Mutations in a minibinder designed against ribosome maturation factor RimM

The target is RimM from Eubacteriales, a bacterial protein that assists assembly of the small ribosomal subunit. The binder is an 87-residue miniprotein. All structures are modeled, and all effects on binding are computed estimates that have not been tested experimentally.

Target sequence: MQFLRVGKIVNTHGIRGGVKVIPTTDYPERFEELQYVYLDKTHKLIIKKLQYVKNMVVLTFNDYEDINLVEGLKGKQLYIDETQRRELPEDTYYIIDLIGLDVYTIDEVYLGQVKDIIQTGPSEVYVIRDDKGKEVMIPAVKEFMPVIDIEAKKIIVKPIEGMI

Starting binder sequence: RYKYIDEETLEEIREELLKAFKEYRKEYPEDSDSILFKYFGFDGNVYFLWVKRNGATVAIVNKNNELLEIVRFEYDPETEEIKIVEQ

Co-folded model of the target and the binder:
């Protein structure tokens, strides 16, 4: 099961089990659309109540409605599973879903796996590495990277002279 | 004649390529992986430069992430001249 980090518990809030959560900057979903989250990828917490406090979200969970039950949660991470993700716009992806994808040319030549994505400015660059340590850098431009298939866990590229 | 590069940007690209060819040749006694440079032109386009020992490929991409043009350059290490290869 793959998890996406959505926030961090930074403190308690009140005496009835509220916890203050700083949302993760990479999280596109809003907590108000979630029915549950995972504590440290291990334990499902059912969200009962949500409040906004400044730049944070205050959550209360079923069965955790007392400050003594949540004091130990300070510093813990909150996650959602794959089924809770909001559908992204076309050609938009989470980086965690792209790392490790297999990359092939349109002629079915294997280039390696996505090692990193460089996000400087409007055009991202995918860093692809094979099992011998050769690296290829390909901009995420439709002409060079016509297919990104998360379900098949592969990317198809159309390289030009000089890229490889 | 290059459809999407103005002369000032082209000269800047040549200057960057000269530095890059010299750096590449110091590091790599024979061709290896390309070194990629990302250059933001004053024309609002993004230039991707893949550089090796004797040549480079430049892809010009607009602000909407659309490929406009691909230009090849050749480098003569003895004269230090950089010439555009017709495509």
């Amino acid at each position: 099961m793959q998890f996406l980090r959505v926030g961090k518990i930074v403190n308690t809030h009140g005496i009835r089990g509220g916890v203050k959560v700083i949302p993760t900057t990479d999280y596109p979903e809003r907590f108000e659309e979630l029915q549950y989250v995972y504590l440290d990828k291990t334990h499902k917490l059912i969200i009962k109540k949500l409040q906004y406090v400044k730049n944070m979200v205050v959550l209360t969970f079923n069965d955790y409605e007392d400050i003594n039950l949540v004091e130990g949660l300070k510093g813990k991470q909150l996650y959602i599973d794959e089924t809770q993700r909001r559908e992204l716009p076309e050609d938009t992806y989470y980086i965690i879903d792209l790392i490790g994808l297999d990359v092939y040319t349109i002629d079915e030549v294997y280039l390696g796996q996505v090692k990193d994505i460089i996000q400087t400015g409007p055009s991202e660059v995918y860093v692809i590495r094979d099992d011998k340590g050769k690296e290829v850098m390909i901009p995420a431009v439709k002409e060079f990277m016509p297919v990104i298939d998360i379900e098949a866990k592969k990317i198809i590229v159309k390289p030009i002279e000089g890229m490889i | 004649r290059y459809k999407y590069i103005d002369e000032e940007t082209l000269e800047e690209i040549r200057e960057e390529l000269l530095k890059a060819f010299k750096e590449y040749r110091k590091e790599y006694p024979e061709d290896s992986d390309s070194i990629l440079f990302k250059y933001f032109g004053f024309d609002g386009n993004v230039y991707f430069l893949w550089v090796k020992r004797n040549g480079a490929t430049v892809a010009i991409v607009n602000k909407n992430n659309e490929l406009l043009e691909i230009v090849r350059f050749e480098y003569d290490p003895e004269t230090e001249e950089i010439k555009i290869v017709e495509q």

The site lies toward the C-terminal end of the target sequence. It includes the strand residues V125, M137 and P139, a loop spanning T120 to S123, a loop spanning A140 to F144, and the tail from I160 to I164. The binder faces it with four strands and nearby loops. Each variant is made from the best design so far, initially the starting binder, and compared with it.

The first variant combines W to M at position 50 with T to Q at position 57. Binder W50, on the second strand, hydrogen bonds to the backbone of target M137 and packs against P139, G162 and M163. Binder T57, on the third, contacts target I160 and hydrogen bonds to the E161 backbone. With these mutations, predicted binding goes down. The complex cannot be modeled reliably, and both are dropped. Losing the broad ring or the compact, strand-favoring threonine could be responsible, but the two effects cannot be separated.

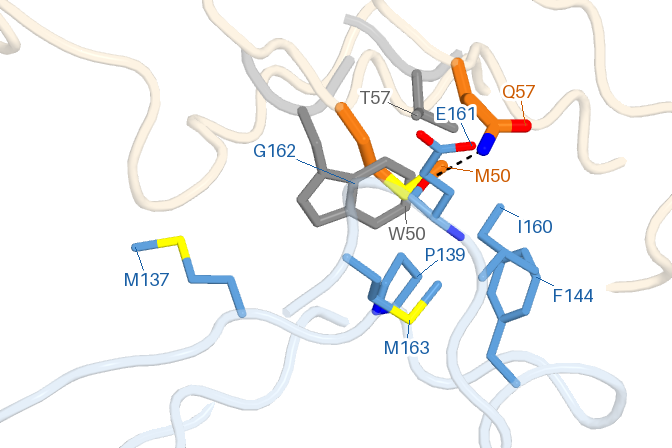
W to M at position 50 and T to Q at position 57 near target M137, P139 and I160 to M163, with old side chains in gray, new ones in orange and target residues in blue. Throughout, dashed lines are the polar contacts of just the one model drawn; the discussion ignores those that don't recur across predictions.

The second variant has K to L at position 38 and A to Y at position 59. Binder K38, on the first strand, hydrogen bonds to the backbone of target T120 and S123, while A59, on the third, rests against target F144. Next to the best design so far, this variant is predicted to bind worse and is discarded. Its position on the target is uncertain. Leucine cannot make the lysine's side-chain hydrogen bonds, and tyrosine may not fit where a methyl group sat.

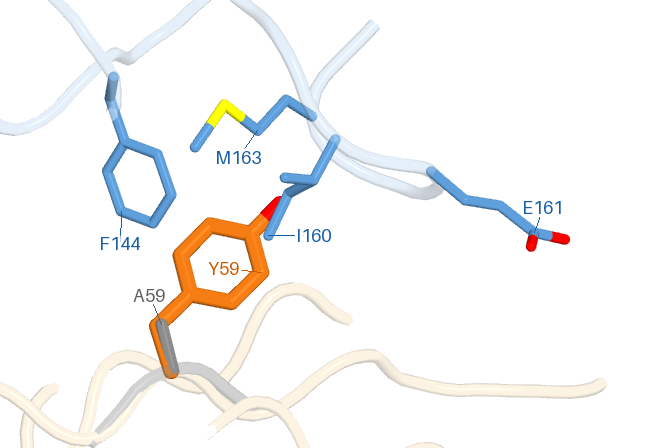
A to Y at position 59, overlaid on the earlier design's pose, near target F144, I160, E161 and M163.

Two loop mutations follow, D to L at position 33 and L to K at position 67. Binder D33 hydrogen bonds to the backbone of target E135, and L67 lies against target E143 and F144. It would seem that the pair leaves predicted affinity lower, so neither is kept. No dependable binding mode emerges. Lysine might complement E143, but it could be a poor substitute for leucine against the F144 ring; the mutation at 33 may also contribute.

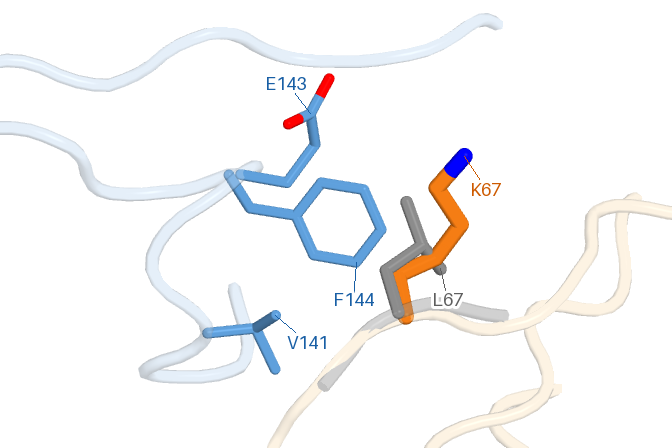
L to K at position 67, overlaid on the earlier design's pose, beside target V141, E143 and F144.

The next mutation is W to Y at position 50, where the tryptophan touches target M137, P139, G162 and M163. Were the binder to adopt it, essentially no change in binding would be expected, and W50 stays. Tyrosine keeps the M137 backbone hydrogen bond and the packing on G162 and M163, but loses P139. Elsewhere, binder F40 gains contact with target G121 and P122, while binder D33 and K52 lose hydrogen bonds to the backbone of target E135 and I164, and R72 stops packing on target E161. An aromatic ring with a hydrogen bond donor appears sufficient here.

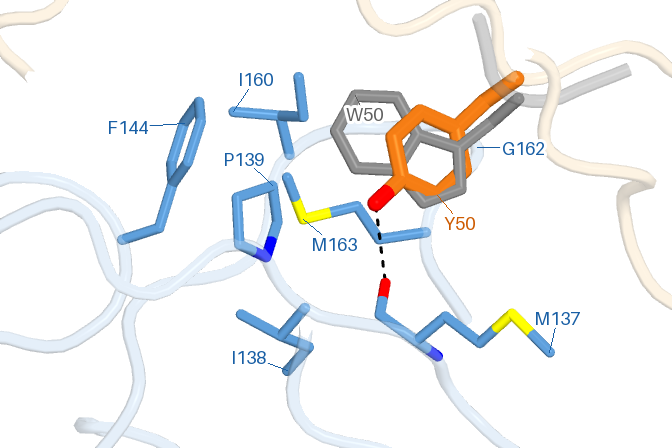
W to Y at position 50 among target M137, P139, G162 and M163.

Another variant pairs K to M at position 38 with R to Y at position 72. Binder K38 bonds to the backbone of target T120 and S123, and R72, on the fourth strand, forms a salt bridge with target E161. Predicted binding under these mutations is improved, and the variant becomes the best design so far. M38 now packs on target T120, as does binder F40, whereas Y72 only grazes E161. The backbone hydrogen bonds from binder D33 and K52 are lost, and D33 instead forms a salt bridge with target K134. Nonpolar packing at T120 may outweigh exposed polar contacts, which compete with water, although neither mutation can be credited alone.

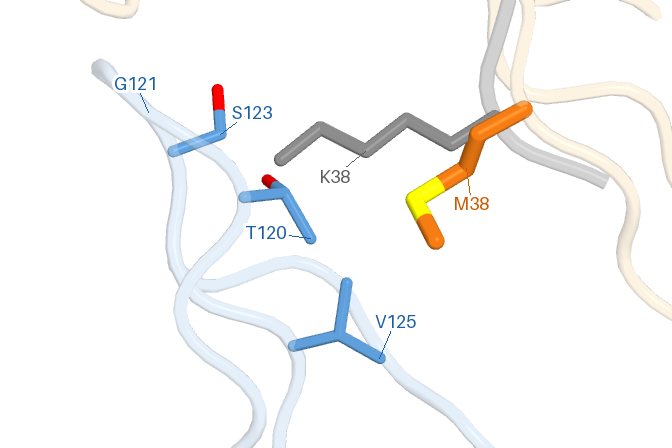
K to M at position 38 beside target T120, G121, S123 and V125.

On this background, A to Y at position 59 is combined with V to R at position 61. These third-strand residues pack on target F144 and V141, respectively. With both on the binder, predicted binding falls sharply, and they are rejected. The model finds no reliable placement. Two large side chains, one of them charged, probably crowd a surface where small nonpolar groups sit close to the target.

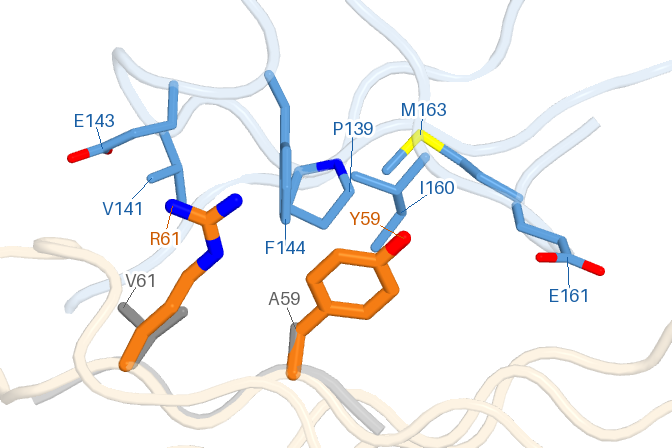
A to Y at position 59 and V to R at position 61, overlaid on the earlier design's pose, facing target V141, F144 and I160.

The following variant carries M to V at position 38 and K to F at position 63. Binder M38 packs on target T120, and the loop residue K63 only brushes target P122. Compared with the best design so far, it is predicted to bind less well and is set aside. V38 still contacts T120, and F63 remains marginal to P122, so the contacts do not explain the decline.

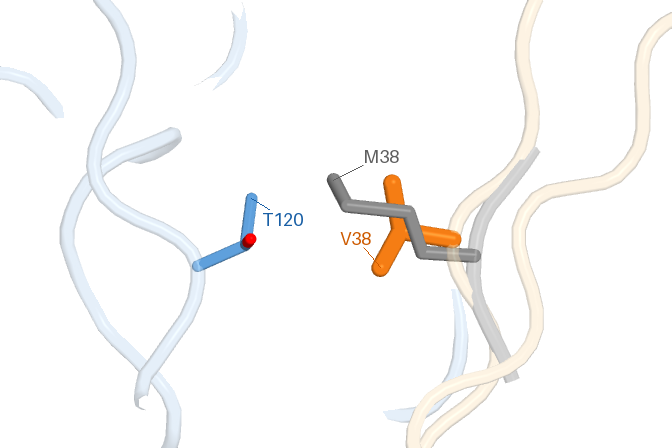
M to V at position 38 beside target T120, with the old binder overlaid on the new pose.

K to Q at position 63 is then made alone, at the same glancing contact with target P122. This appears to leave computed affinity about where it was, and K63 is retained. Glutamine touches P122 just as lightly, and binder S34 gains a hydrogen bond to the backbone of target M163. The positive charge at this peripheral position is probably unimportant.

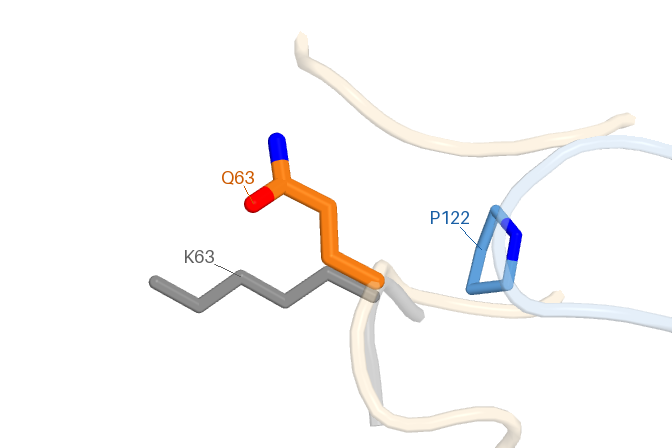
K to Q at position 63 near target P122.

Next is N to G at position 65, a binder loop residue that hydrogen bonds to target S123 and the backbone of A140. Were the binder to take this on, predicted binding would hardly change, so N65 remains. Glycine loses both bonds and only skims target V141, while binder W50 gains packing on target I160. The bonds may contribute little overall, or the added packing may offset their loss.

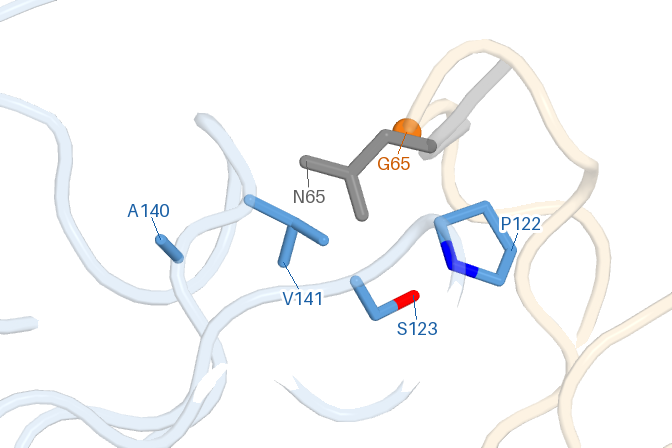
N to G at position 65 near target P122, S123, A140 and V141.

D to N at position 33 comes together with V to T at position 61. Binder D33 forms the salt bridge with target K134, and V61 packs on target V141. Modeled binding is preserved, and the best design so far is unchanged. N33 touches K134 without the charge pairing, T61 makes only faint contact with target S123 and V141, and binder S34 bonds to the target M163 backbone. Threonine is probably tolerated because it closely matches valine in size and shape.

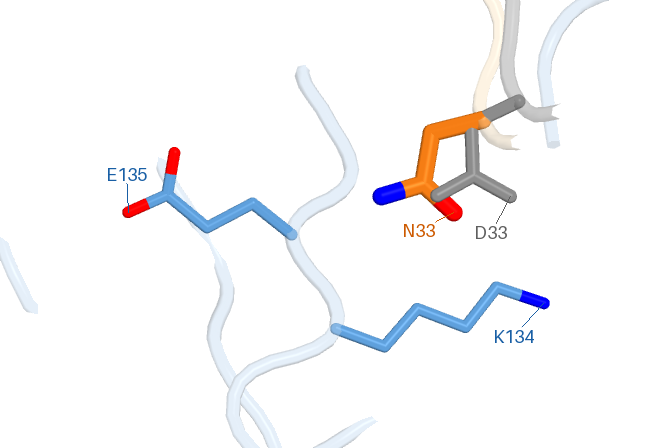
D to N at position 33 beside target K134 and E135.

D to M at position 33 replaces the same partner of target K134, this time alone. Predicted binding stays flat, and the mutation is not adopted. Methionine makes only slight contact with target E135, and the bond from binder S34 to the target M163 backbone appears again. The salt bridge thus seems dispensable.

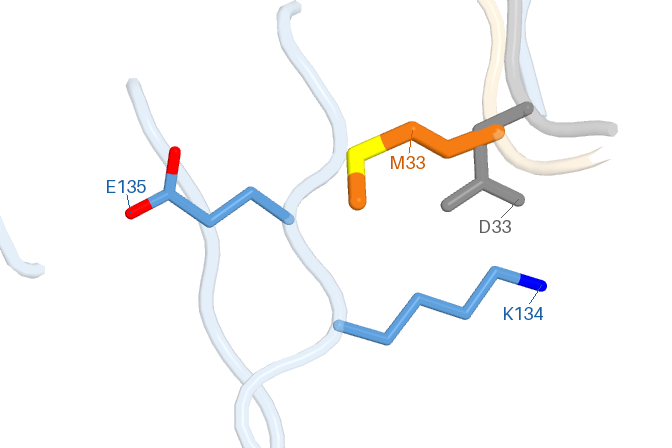
D to M at position 33 beside target K134 and E135.

A further variant joins D to T at position 33 with N to Y at position 65. The original residues engage target K134, and S123 and A140, respectively. Relative to the best design so far, it is expected to bind worse and is not kept. T33 packs on K134 and bonds to the E135 backbone, while Y65 packs on P122 and S123 and bonds to the P122 backbone. Binder S34 and K52 gain bonds to the target tail's backbone, but F40 loses target T120. Since position 33 tolerates asparagine and methionine, the bulky tyrosine disturbing the T120 loop is a plausible, unproven cause.

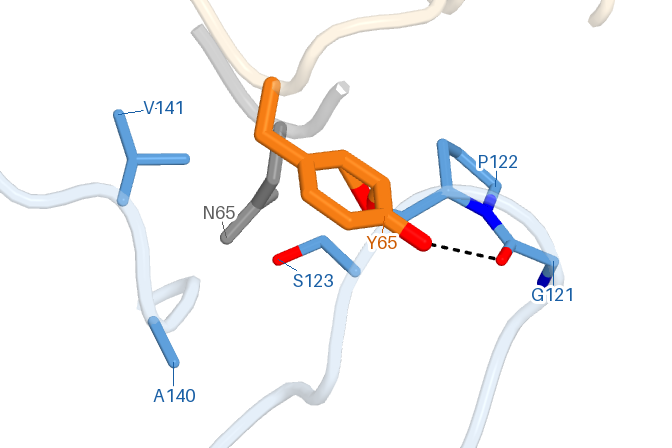
N to Y at position 65 among target G121, P122, S123, A140 and V141.

F to H at position 40 is paired with A to V at position 59. Binder F40, on the first strand, packs on target T120, and A59 on target F144. The pair would seem to leave predicted affinity much as it was, and is not carried forward. H40 lightly touches target T120, G121 and P122, V59 keeps the F144 contact, and the salt bridge from binder D33 is lost. Position 59 evidently has room for a modestly larger nonpolar group.

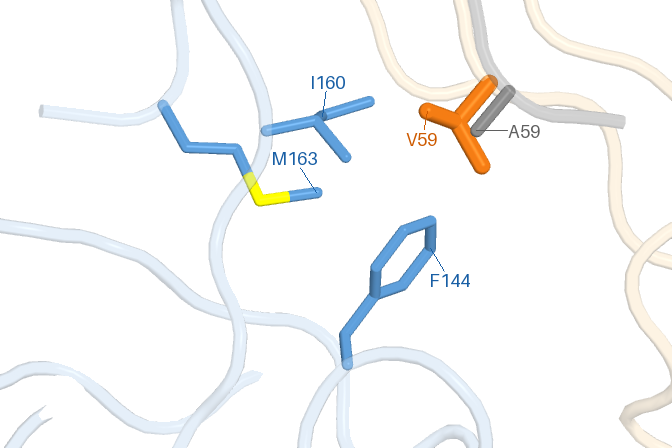
A to V at position 59 near target F144, I160 and M163.

A to R at position 59 alters the same contact with target F144, with no accompanying mutation. Were the binder to acquire it, a large loss of binding would be expected, and A59 is kept. No credible pose is obtained. Arginine probably forces too much bulk, as well as a charge, into a tight nonpolar space. A size limit would fit both the tolerated valine and the poorer predictions for the two tyrosine-containing variants.

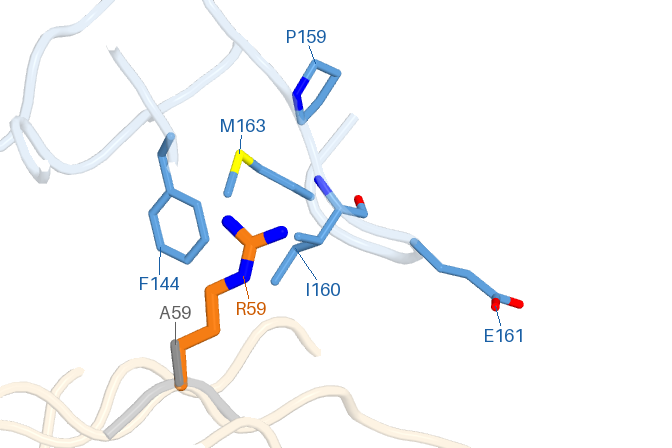
A to R at position 59, overlaid on the earlier design's pose, near target F144, P159, I160 and M163.

I to P at position 35 changes a loop residue just before the binder's first strand that has no consistent target contact. Predicted binding is greatly improved, and this variant becomes the best design so far. P35 packs on target I164. Binder F37 now contacts target V125 and M137, and Y39 contacts T120. Meanwhile, binder D33 loses its salt bridge, S34 its bond to the target G162 backbone, and L36 its packing on target M137. Proline restricts the backbone and may reposition the first strand so that these two aromatic residues face the target.

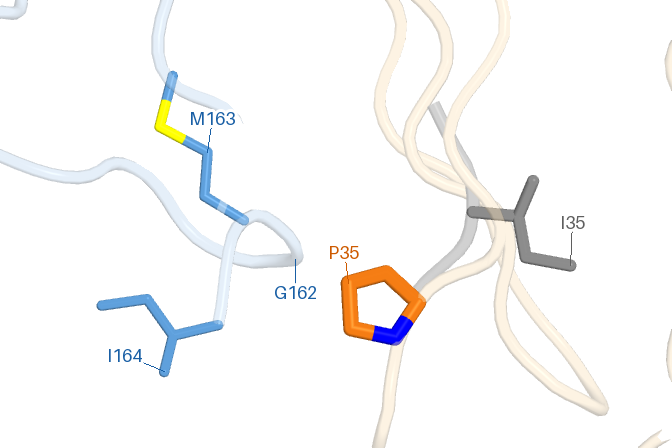
I to P at position 35 beside target G162, M163 and I164.

The best design overall carries I to P at position 35, K to M at position 38 and R to Y at position 72. It is predicted to bind far better than the starting binder, with a confidently modeled interface.

Final binder sequence: RYKYIDEETLEEIREELLKAFKEYRKEYPEDSDSPLFMYFGFDGNVYFLWVKRNGATVAIVNKNNELLEIVYFEYDPETEEIKIVEQ

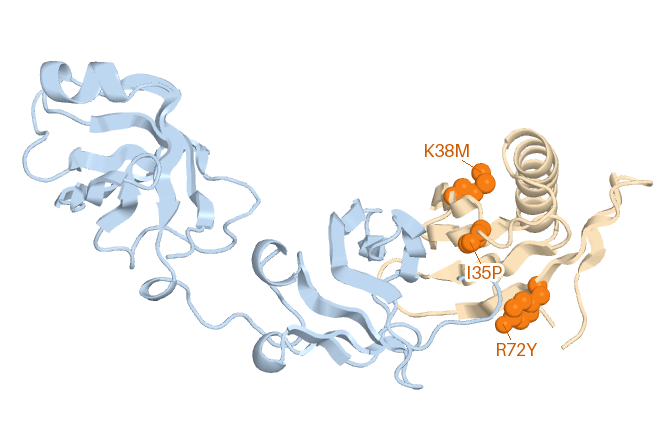
The final complex, with the target in pale blue, the binder in pale orange and side chains that differ from the start as orange spheres.

For this target, the predictions favor broad nonpolar coverage by the binder's sheet. Proline at 35 meets target I164, and aromatic residues at 37, 39 and 48 cover target I118, T120, V125, M137 and P139. Position 50 suits an aromatic hydrogen bond donor, W or Y, for the target M137 backbone. Small side chains suit 59 (A or V) and 61 (V or T), facing target F144 and V141. Binder L67 and I70 extend the packing on F144, while K52 and T57 bond to the backbone of the target tail. M38 and Y72 are favored as a pair, although neither is a main contact in the final model.

The charges at binder positions 33 and 63 and the hydrogen bonds of N65 appear optional in the backgrounds tested. The predictions argue most clearly against arginine at 59. With less certainty, because these mutations are only made in pairs, they also disfavor tyrosine at 59 or 65, arginine at 61 and lysine at 67.